# Reading the interface of a minibinder for GTP-dependent dephospho-CoA kinase

The target is GTP-dependent dephospho-CoA kinase.

Target sequence: MDRLPLELPSSLRQEFKSPFGPVYTDVTQFLTDAGRPIIAVGDIVTYHLQTVDYTPAVAVIDGQTKRESVDETVKAALSKHNKRIDVENQPGTISIALLEALQTAVETPESVMIVVDGEEDLATLPAVLVARPGGTVVYGQPDQGMVRIAVTPETKITMSRLLKRMDGDAAAAFDRLGVDRSGDKK

Starting binder sequence: NNDDSNRTVTVSIGSLEDYSFKLGGDFFVVYWKDDVLQIFSDADDEPVEVPIPDDGEYRTYSVILDLSSGNEYRADIVAKDGILTVTLILIKQ

Structure prediction before any mutation:
């Protein structure tokens, strides 16, 4: 039995206090710099993109914000995405369901909203790993703004190392993301 | 040459393309840019670099990767018509 979900150990929490890329307070400036496709992680960054009529290829949200108006905005935004996937993800974990939803979403031609019962913030790690080269993962850093992670070999290596430092079976997590299908490519 | 398909991954990339995969418990990214193939792994801080011009000429390369994970691989690369076919073979684990 695979040891999943992955769980964030206390020793790793310091790594998440610093942003993994440049920080933006202006969504238009972010969109100028960001490569496509864009994966958005978090309700607030997803909302900001939508206020300028930008629908990310994948949005990962939990619908749990202190502002009730953002909750209604998230419900309205669901009608703008072509597909919805519902998953459970306990705080401080990366669940099997979340990994499989990310893999499915990036292979889906239409825009996908992944709705998380729990917390979605650790989705940033597997999102970079599954994302297409040249794309972007964006997430919110509390009290700072929107963080742009360019999807590059270097950021994928960084995220792979972080994933392997989590408690649990990282090899099983890579399998559920569909990182590679040995022998399928020519 | 290995007969065990669980010990071999083959991928194809063009210039300015990357591809991620796992083999032997290591995570790899291969990336071809500026006439250099870079083979990244999460076992080491620096990629292995193979100069490969993007000029359409047929070329073959073979390099040994001794990773800090303790695994040893051979990368066989065929460059043809602007595509790199990279075969990574786990030799020793």
């Amino acid at each position: 039995m695979d040891r999943l979900p992955l769980e964030l150990p206390s020793s790793l929490r310091q790594e998440f206090k610093s942003p993994f890329g440049p920080v933006y307070t202006d969504v238009t400036q972010f969109l100028t710099d960001a490569g496509r496709p864009i994966i958005a992680v978090g309700d607030i960054v997803t909302y900001h993109l939508q206020t300028v009529d930008y629908t990310p290829a994948v949005a990962v949200i939990d619908g749990q914000t202190k502002r009730e108006s953002v909750d209604e905005t998230v419900k309205a935004a669901l009608s703008k995405h072509n597909k919805r996937i519902d998953v459970e993800n306990q705080p401080g974990t990366i669940s099997i369901a979340l990994l499989e939803a990310l893999q499915t979403a990036v292979e889906t031609p239409e825009s996908v909203m992944i709705v998380v019962d729990g917390e979605e913030d650790l989705a940033t790690l597997p999102a970079v790993l599954v994302a297409r080269p040249g794309g972007t993962v964006v997430y919110g850093q509390p009290d700072q703004g929107m963080v742009r992670i360019a999807v590059t070999p270097e950021t994928k290596i960084t995220m792979s190392r972080l994933l392997k430092r989590m408690d649990g079976d990282a090899a099983a997590a890579f399998d559920r993301l569909g990182v590679d299908r040995s022998g399928d490519k020519k | 040459n290995n007969d065990d398909s669980n010990r071999t991954v083959t991928v194809s990339i063009g210039s300015l393309e990357d591809y991620s995969f796992k083999l032997g418990g290591d995570f790899f990214v291969v990336y071809w840019k500026d006439d250099v193939l870079q083979i990244f792994s999460d076992a080491d801080d620096e990629p292995v670099e193979v100069p490969i011009p993007d000029d359409g000429e047929y070329r073959t390369y073979s390099v040994i990767l001794d990773l800090s994970s303790g695994n040893e691989y051979r990368a066989d690369i065929v460059a043809k018509d602007g595509i790199l076919t990279v075969t990574l073979i786990l030799i020793k684990q």

Every structure and binding effect described here is a computed prediction, not a measurement.

## The sheet and its neighbouring loops

Problem: In the starting binder, Ser20 grazes the target, Tyr31 rests on target Pro153, and Asp42 hydrogen-bonds to target Ser160 and forms a salt bridge with Lys164. What does Ser20Ala/Tyr31Arg/Asp42Thr do?

Solution: The mutant ranks far lower and has no reliable docked position, so the starting design remains the current lead. Threonine cannot form the salt bridge, which is one plausible cost.

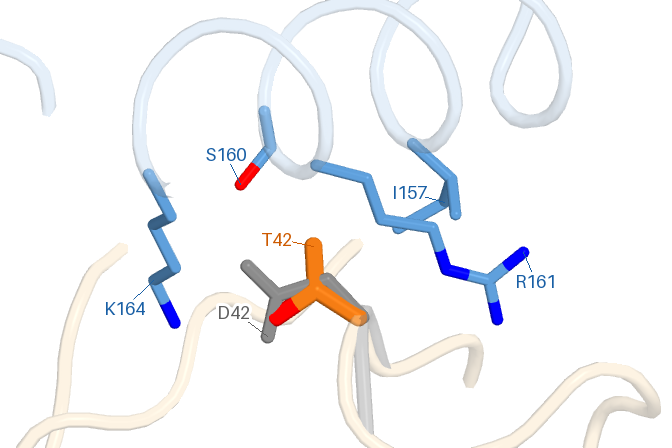
Asp42Thr is overlaid on the earlier pose, with the old side chain gray, the new one orange, and target Ile157, Ser160, Arg161 and Lys164 blue. Only one of the repeated predictions is pictured each time, with dashes for its possible hydrogen bonds; only those that persist from model to model count as bonds in the text.

Problem: Binder Asp18, in a loop, touches target Pro133, while Phe40 on strand 4 covers target Pro153, Glu154 and Ile157. How does Asp18Gln/Phe40Leu/Asp42Ala fare?

Solution: It is a much poorer predicted binder, with uncertain placement. Shrinking Phe40 and removing the Asp42 carboxylate may both loosen the hold on the target helix.

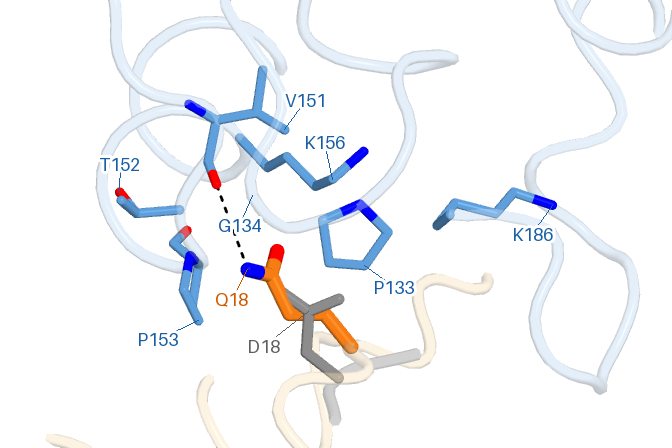
Asp18Gln is shown with target residues including Pro133, Pro153 and Lys156.

Problem: Binder Lys22 on strand 2 lies against target Phe174 and pairs with Asp175, and binder Ala43 brushes target Arg161. What if both change along with Asp18, in Asp18Lys/Lys22Glu/Ala43Leu?

Solution: The combination is predicted to be very harmful, and no convincing complex emerges. The charge reversals could put binder Lys18 near target Lys156 and binder Glu22 near target Asp175, inviting repulsion.

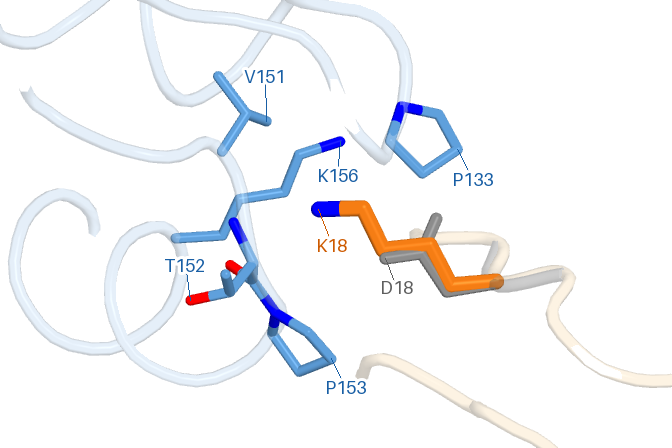
Asp18Lys is overlaid on the earlier pose near target Pro133, Pro153 and Lys156.

Problem: Binder Phe27 on strand 3 nestles among target Leu129, Lys156, Ile157, Ser160, Phe174 and Val179. What follows from Lys22Tyr/Phe27Asn/Tyr31Met?

Solution: This mutant ranks far lower and cannot be placed with confidence. Small, polar asparagine seems ill suited to that largely hydrophobic pocket, though the other replacements cannot be judged separately.

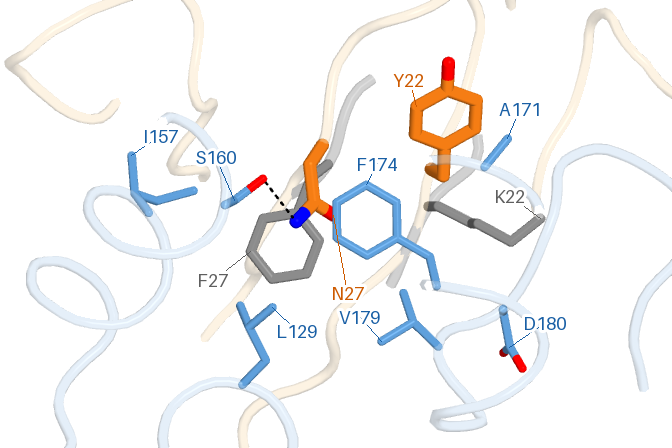
Phe27Asn and Lys22Tyr appear with target Leu129, Ile157, Ala171 and Phe174.

## Strands 1 and 2 and the hydrophobic pocket

Problem: Binder Thr8 skims target Ser182, while binder Ser20 and Phe21 lightly touch target Val179 and Asp180. What is the effect of Thr8Tyr/Ser20Tyr/Phe21Arg?

Solution: The result is a far poorer predicted binder with no dependable pose. Those faint contacts do not explain it, although tyrosine at position 20 might crowd the interface.

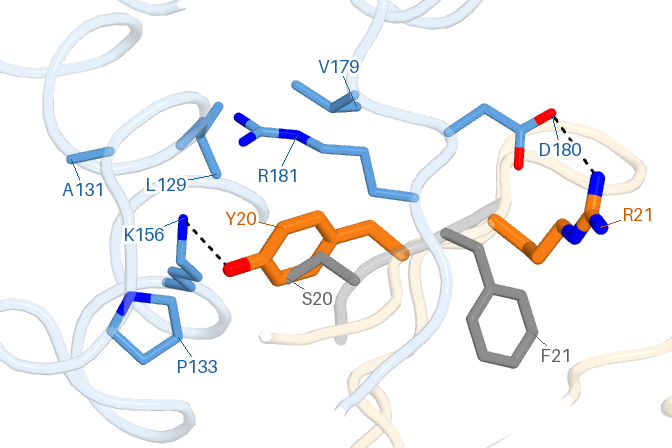
Ser20Tyr and Phe21Arg are shown with target Lys156, Val179 and Asp180.

Problem: Binder Ser12 and Tyr19 just reach target Lys185, whereas binder Phe27 fills the pocket. Where does Ser12Asp/Tyr19Asp/Phe27Val rank?

Solution: It ranks far lower, and its binding mode is unresolved. Valine is hydrophobic but probably too short to span the space the ring occupies.

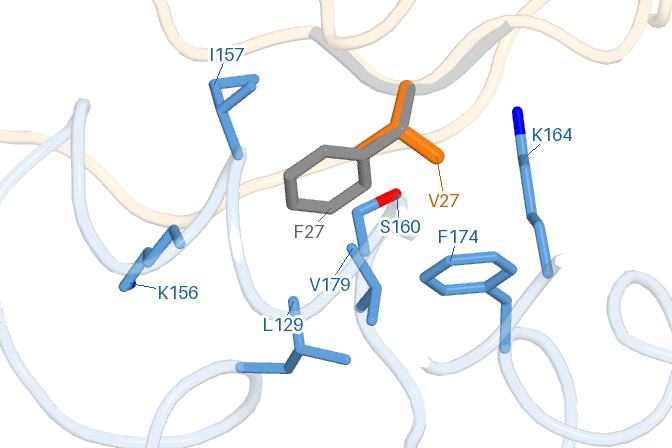
Phe27Val is overlaid on the earlier pose among target Leu129, Ile157, Phe174 and Val179.

Problem: Binder Thr10 has only a glancing contact with target Lys185, as binder Phe21 does with target Val179. How does Thr10Glu/Phe21Leu/Phe27His, which puts a different ring in the pocket, compare?

Solution: These replacements are predicted to be strongly harmful, again without a trustworthy complex. Histidine is smaller and more polar than phenylalanine, so a ring alone may not suffice.

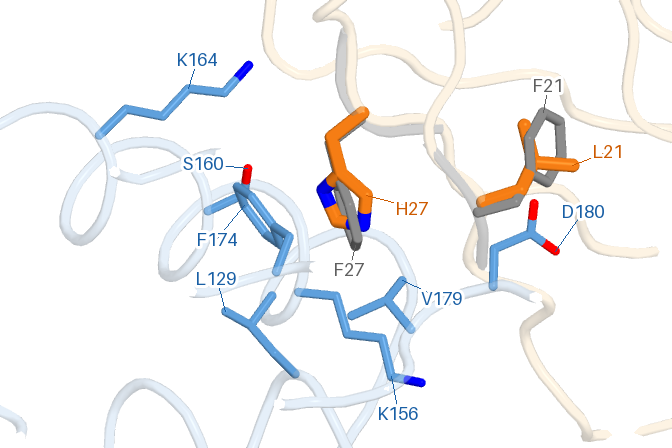
Phe27His and Phe21Leu are overlaid on the earlier pose near target Leu129, Phe174, Val179 and Asp180.

Problem: Binder Ser41 on strand 4 grazes target Ile157 and Arg161, Ser12 is peripheral, and Tyr31 meets target Pro153. What comes of Ser12Tyr/Tyr31Val/Ser41Trp?

Solution: The mutant ranks far below the current lead, still the starting design, and its placement is unclear. Losing the ring against the proline could matter, as could the added bulk elsewhere.

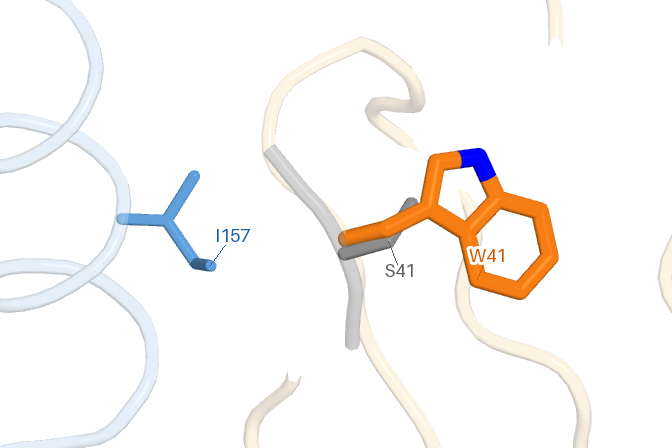
Ser41Trp is overlaid on the earlier pose beside target Ile157.

Problem: On binder strand 1, Val9 contacts target Ser182 and Thr10 brushes target Lys185. Binder Lys22 has its salt bridge to target Asp175. What does Val9Asn/Thr10Asp/Lys22Gln do?

Solution: It ranks far higher and becomes the current lead. Binder Gln22 gives up the salt bridge but lies against target Ala171 as well as Phe174, and binder Asp18 gains a salt bridge to target Lys156. The new Asn9 and Asp10 only skim the target's tail. A neutral residue may suit the nonpolar patch better, but its contribution is not isolated.

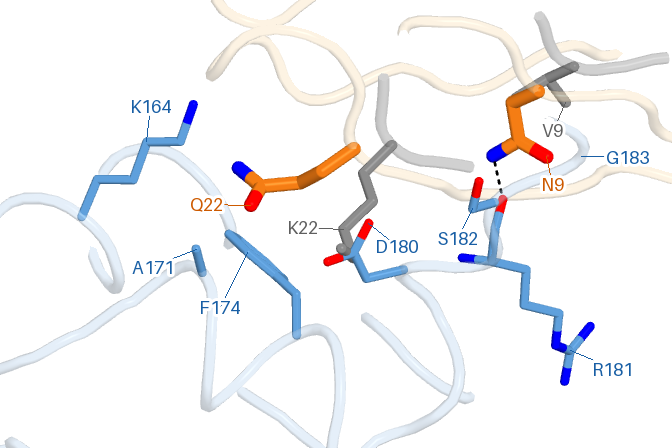
Lys22Gln and Val9Asn appear with target Ala171, Phe174, Ser182 and Gly183.

Problem: Binder Asn6 makes no lasting contact, Phe21 grazes target Val179, and Gln22 sits on target Ala171 and Phe174. How does Asn6Asp/Phe21Ile/Gln22Tyr fare?

Solution: It is a better predicted binder, and all three replacements carry forward. Binder Tyr22 keeps both contacts, reaches target Lys164 and forms a backbone-to-backbone hydrogen bond with target Asp180. Binder Phe27 regains contact with target Lys156. Since Asp6 and Ile21 touch little or nothing, the broad tyrosine ring is the likeliest contributor. Its earlier appearance alongside Phe27Asn shows how companions can obscure a replacement's effect.

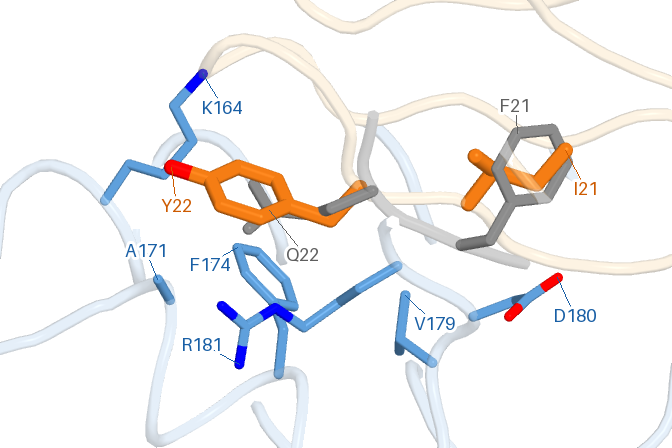
Gln22Tyr and Phe21Ile are shown with target Lys164, Ala171, Phe174 and Asp180.

## Along the target helix

Problem: Binder Phe40, Ser41 and Asp42 follow the target helix from Pro153 to Lys164, with Asp42 bonding to target Ser160, Arg161 and Lys164. What happens with Phe40Tyr/Ser41Ala/Asp42Tyr?

Solution: The set is predicted to be very harmful. Binder Tyr40 adds a hydrogen bond to target Glu154, and Ala41 stays marginal. Tyr42 hydrogen-bonds to target Lys164, but the salt bridge and the Ser160 bond disappear, and binder Phe27 loses target Lys156. The new bonds apparently cannot replace a compact, charged anchor.

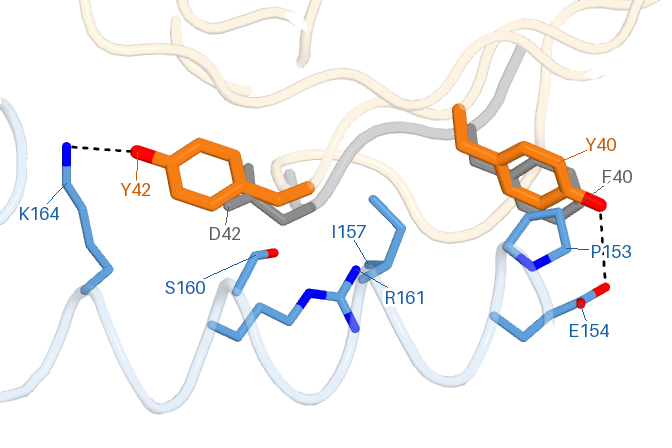
Asp42Tyr and Phe40Tyr appear with target Glu154, Ile157, Ser160 and Lys164.

Problem: In the current lead, Tyr19 leans on target Asp180, Phe27 occupies the pocket and Ser41 brushes the helix. Where does Tyr19Lys/Phe27Leu/Ser41Thr land?

Solution: It ranks lower, and the binder shifts. Lys19 has no stable contact, Thr41 remains peripheral, and Leu27 misses target Leu129 and Val179. Binder Tyr22 trades target Ala171 for Leu177 and Gly178, while binder Asp18 loses its salt bridge. Incomplete filling of the pocket may underlie the rearrangement.

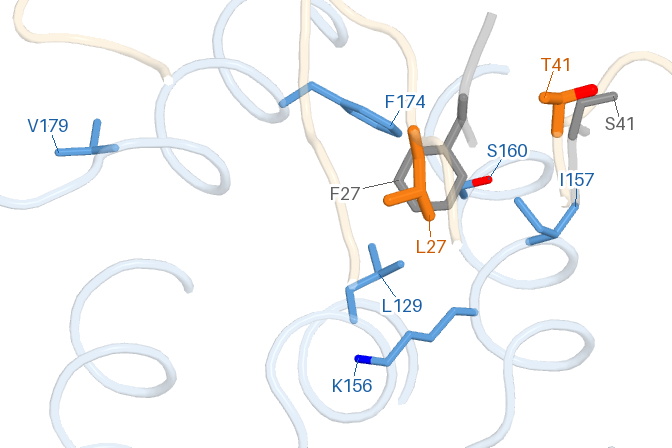
Phe27Leu and Ser41Thr are shown with target Leu129, Ile157, Phe174 and Val179.

Problem: In the binder's loops, Leu16 grazes target Pro133, the Gly25 backbone hydrogen-bonds to target Lys164, and Asp81 has no regular partner. What about Leu16Gly/Gly25Asp/Asp81Asn?

Solution: The replacements are predicted to be harmless, ranking about level, and are not carried forward. Contacts stay as they were, presumably because aspartate can offer the same backbone bond as glycine.

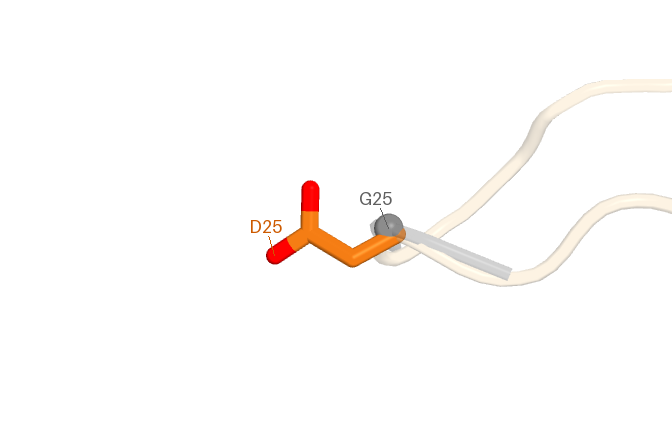
Gly25Asp is shown with no target residue near enough to draw.

## The target's tail and proline patch

Problem: Binder Tyr19 contacts target Asp180, and Ser20 now rests on target Val179 while pairing backbones with Asp180. Binder Asp45 forms a salt bridge with target Arg161. How does Tyr19Arg/Ser20His/Asp45Tyr compare?

Solution: It is a far poorer predicted binder, with a shifted pose. Arg19 and Tyr45 find no steady partners, and His20 merely brushes target Leu129. Binder Phe27 and Val29 also lose target Lys156. Giving up both the backbone pairing and the salt bridge probably costs support at separate parts of the interface.

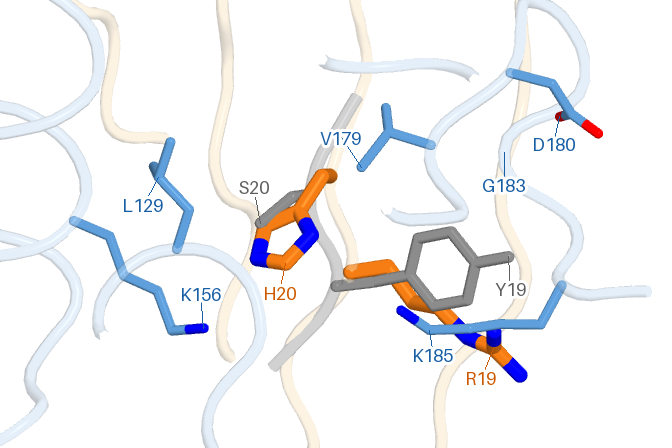
Ser20His and Tyr19Arg appear with target Leu129, Val179 and Asp180.

Problem: Binder Asp3 has no persistent contact, Asn9 touches target Gly183, and Tyr31 lies against target Pro133 and Pro153. What does Asp3Asn/Asn9Val/Tyr31Trp bring?

Solution: It is predicted to be helpful and becomes the current lead. Binder Trp31 contacts both prolines, Val9 returns to target Ser182, and Asn3 stays free. Binder Arg7 gains a salt bridge to target Asp180, and the Thr8 backbone bonds to target Ser182. The wider ring, the closer fit of strand 1, or both could be responsible.

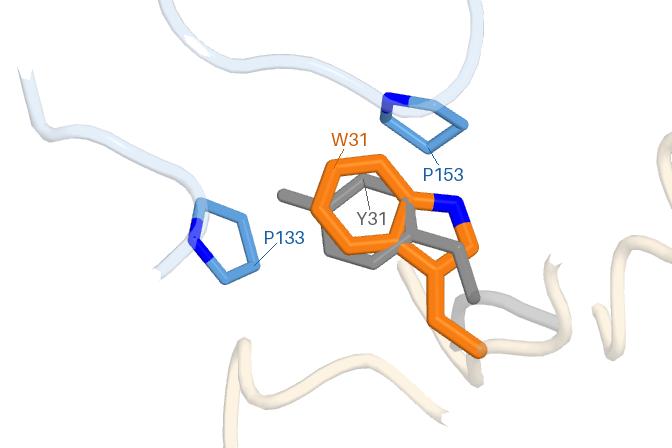
Tyr31Trp is shown beside target Pro133 and Pro153.

Problem: Binder Ser20 meets target Val179 and Asp180, Val29 contacts target Pro153 and Lys156, and Asp42 retains its bonds to the helix. How does Ser20Met/Val29Ile/Asp42Gln fare?

Solution: This mutant ranks lower. Binder Met20 adds contact with target Leu129, and Ile29 with target Ile157. Gln42 still hydrogen-bonds to target Ser160 and Arg161 but loses the Lys164 salt bridge. The missing charge may outweigh the extra packing.

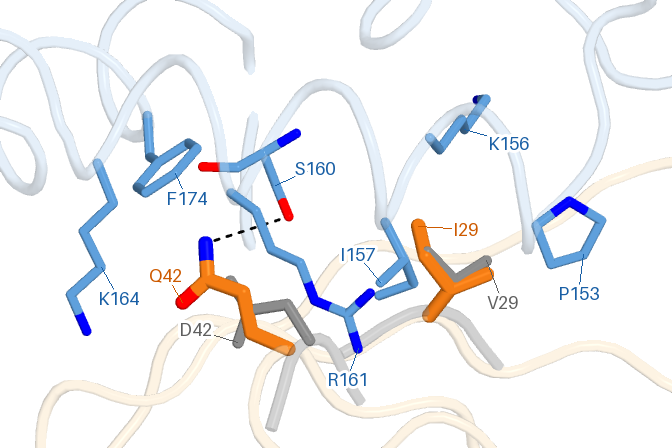
Asp42Gln and Val29Ile appear with target Pro153, Ile157, Ser160 and Lys164.

## The whole interface

The best design overall is the Asp3Asn/Asn9Val/Tyr31Trp mutant, which ranks far higher than the start. Its net changes are Asp3Asn/Asn6Asp/Thr10Asp/Phe21Ile/Lys22Tyr/Tyr31Trp.

Final binder sequence: NNNDSDRTVDVSIGSLEDYSIYLGGDFFVVWWKDDVLQIFSDADDEPVEVPIPDDGEYRTYSVILDLSSGNEYRADIVAKDGILTVTLILIKQ

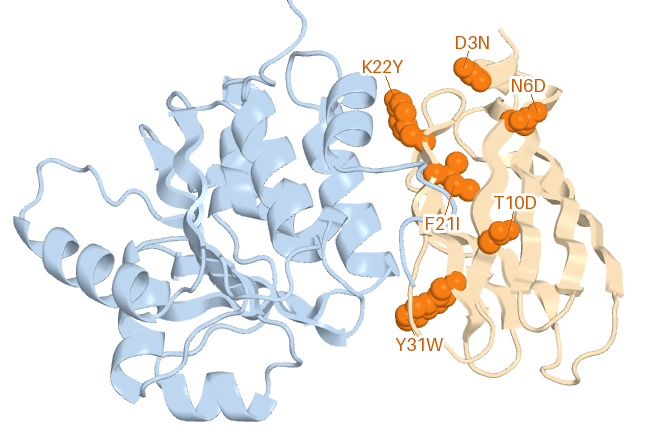
The final complex has the target in pale blue and the binder in pale orange, with side chains that differ from the start as orange spheres.

The predictions favor a hydrophobic centre bordered by charge pairs, although replacements made in groups leave each position's role an inference. Binder Phe27 fills the pocket around target Leu129, Phe174 and Val179. Large aromatic rings suit the surrounding surfaces: binder Tyr22 on target Ala171 and Phe174, Trp31 on the target's two prolines, and Phe40, with the smaller Val29, on the target helix.

At the border, the predictions favor aspartates at binder positions 18, 42 and 45, facing target Lys156, Lys164 and Arg161 respectively. Along the target's tail, they favor a small binder Ser20 pairing backbones with target Asp180, supported by binder Arg7, Thr8 and Val9.

They argue against smaller or more polar residues at binder position 27, neutral ones at 42, bulky ones at 20 and nonaromatic ones at 31. Every mutant carrying such a replacement ranks below the lead it comes from.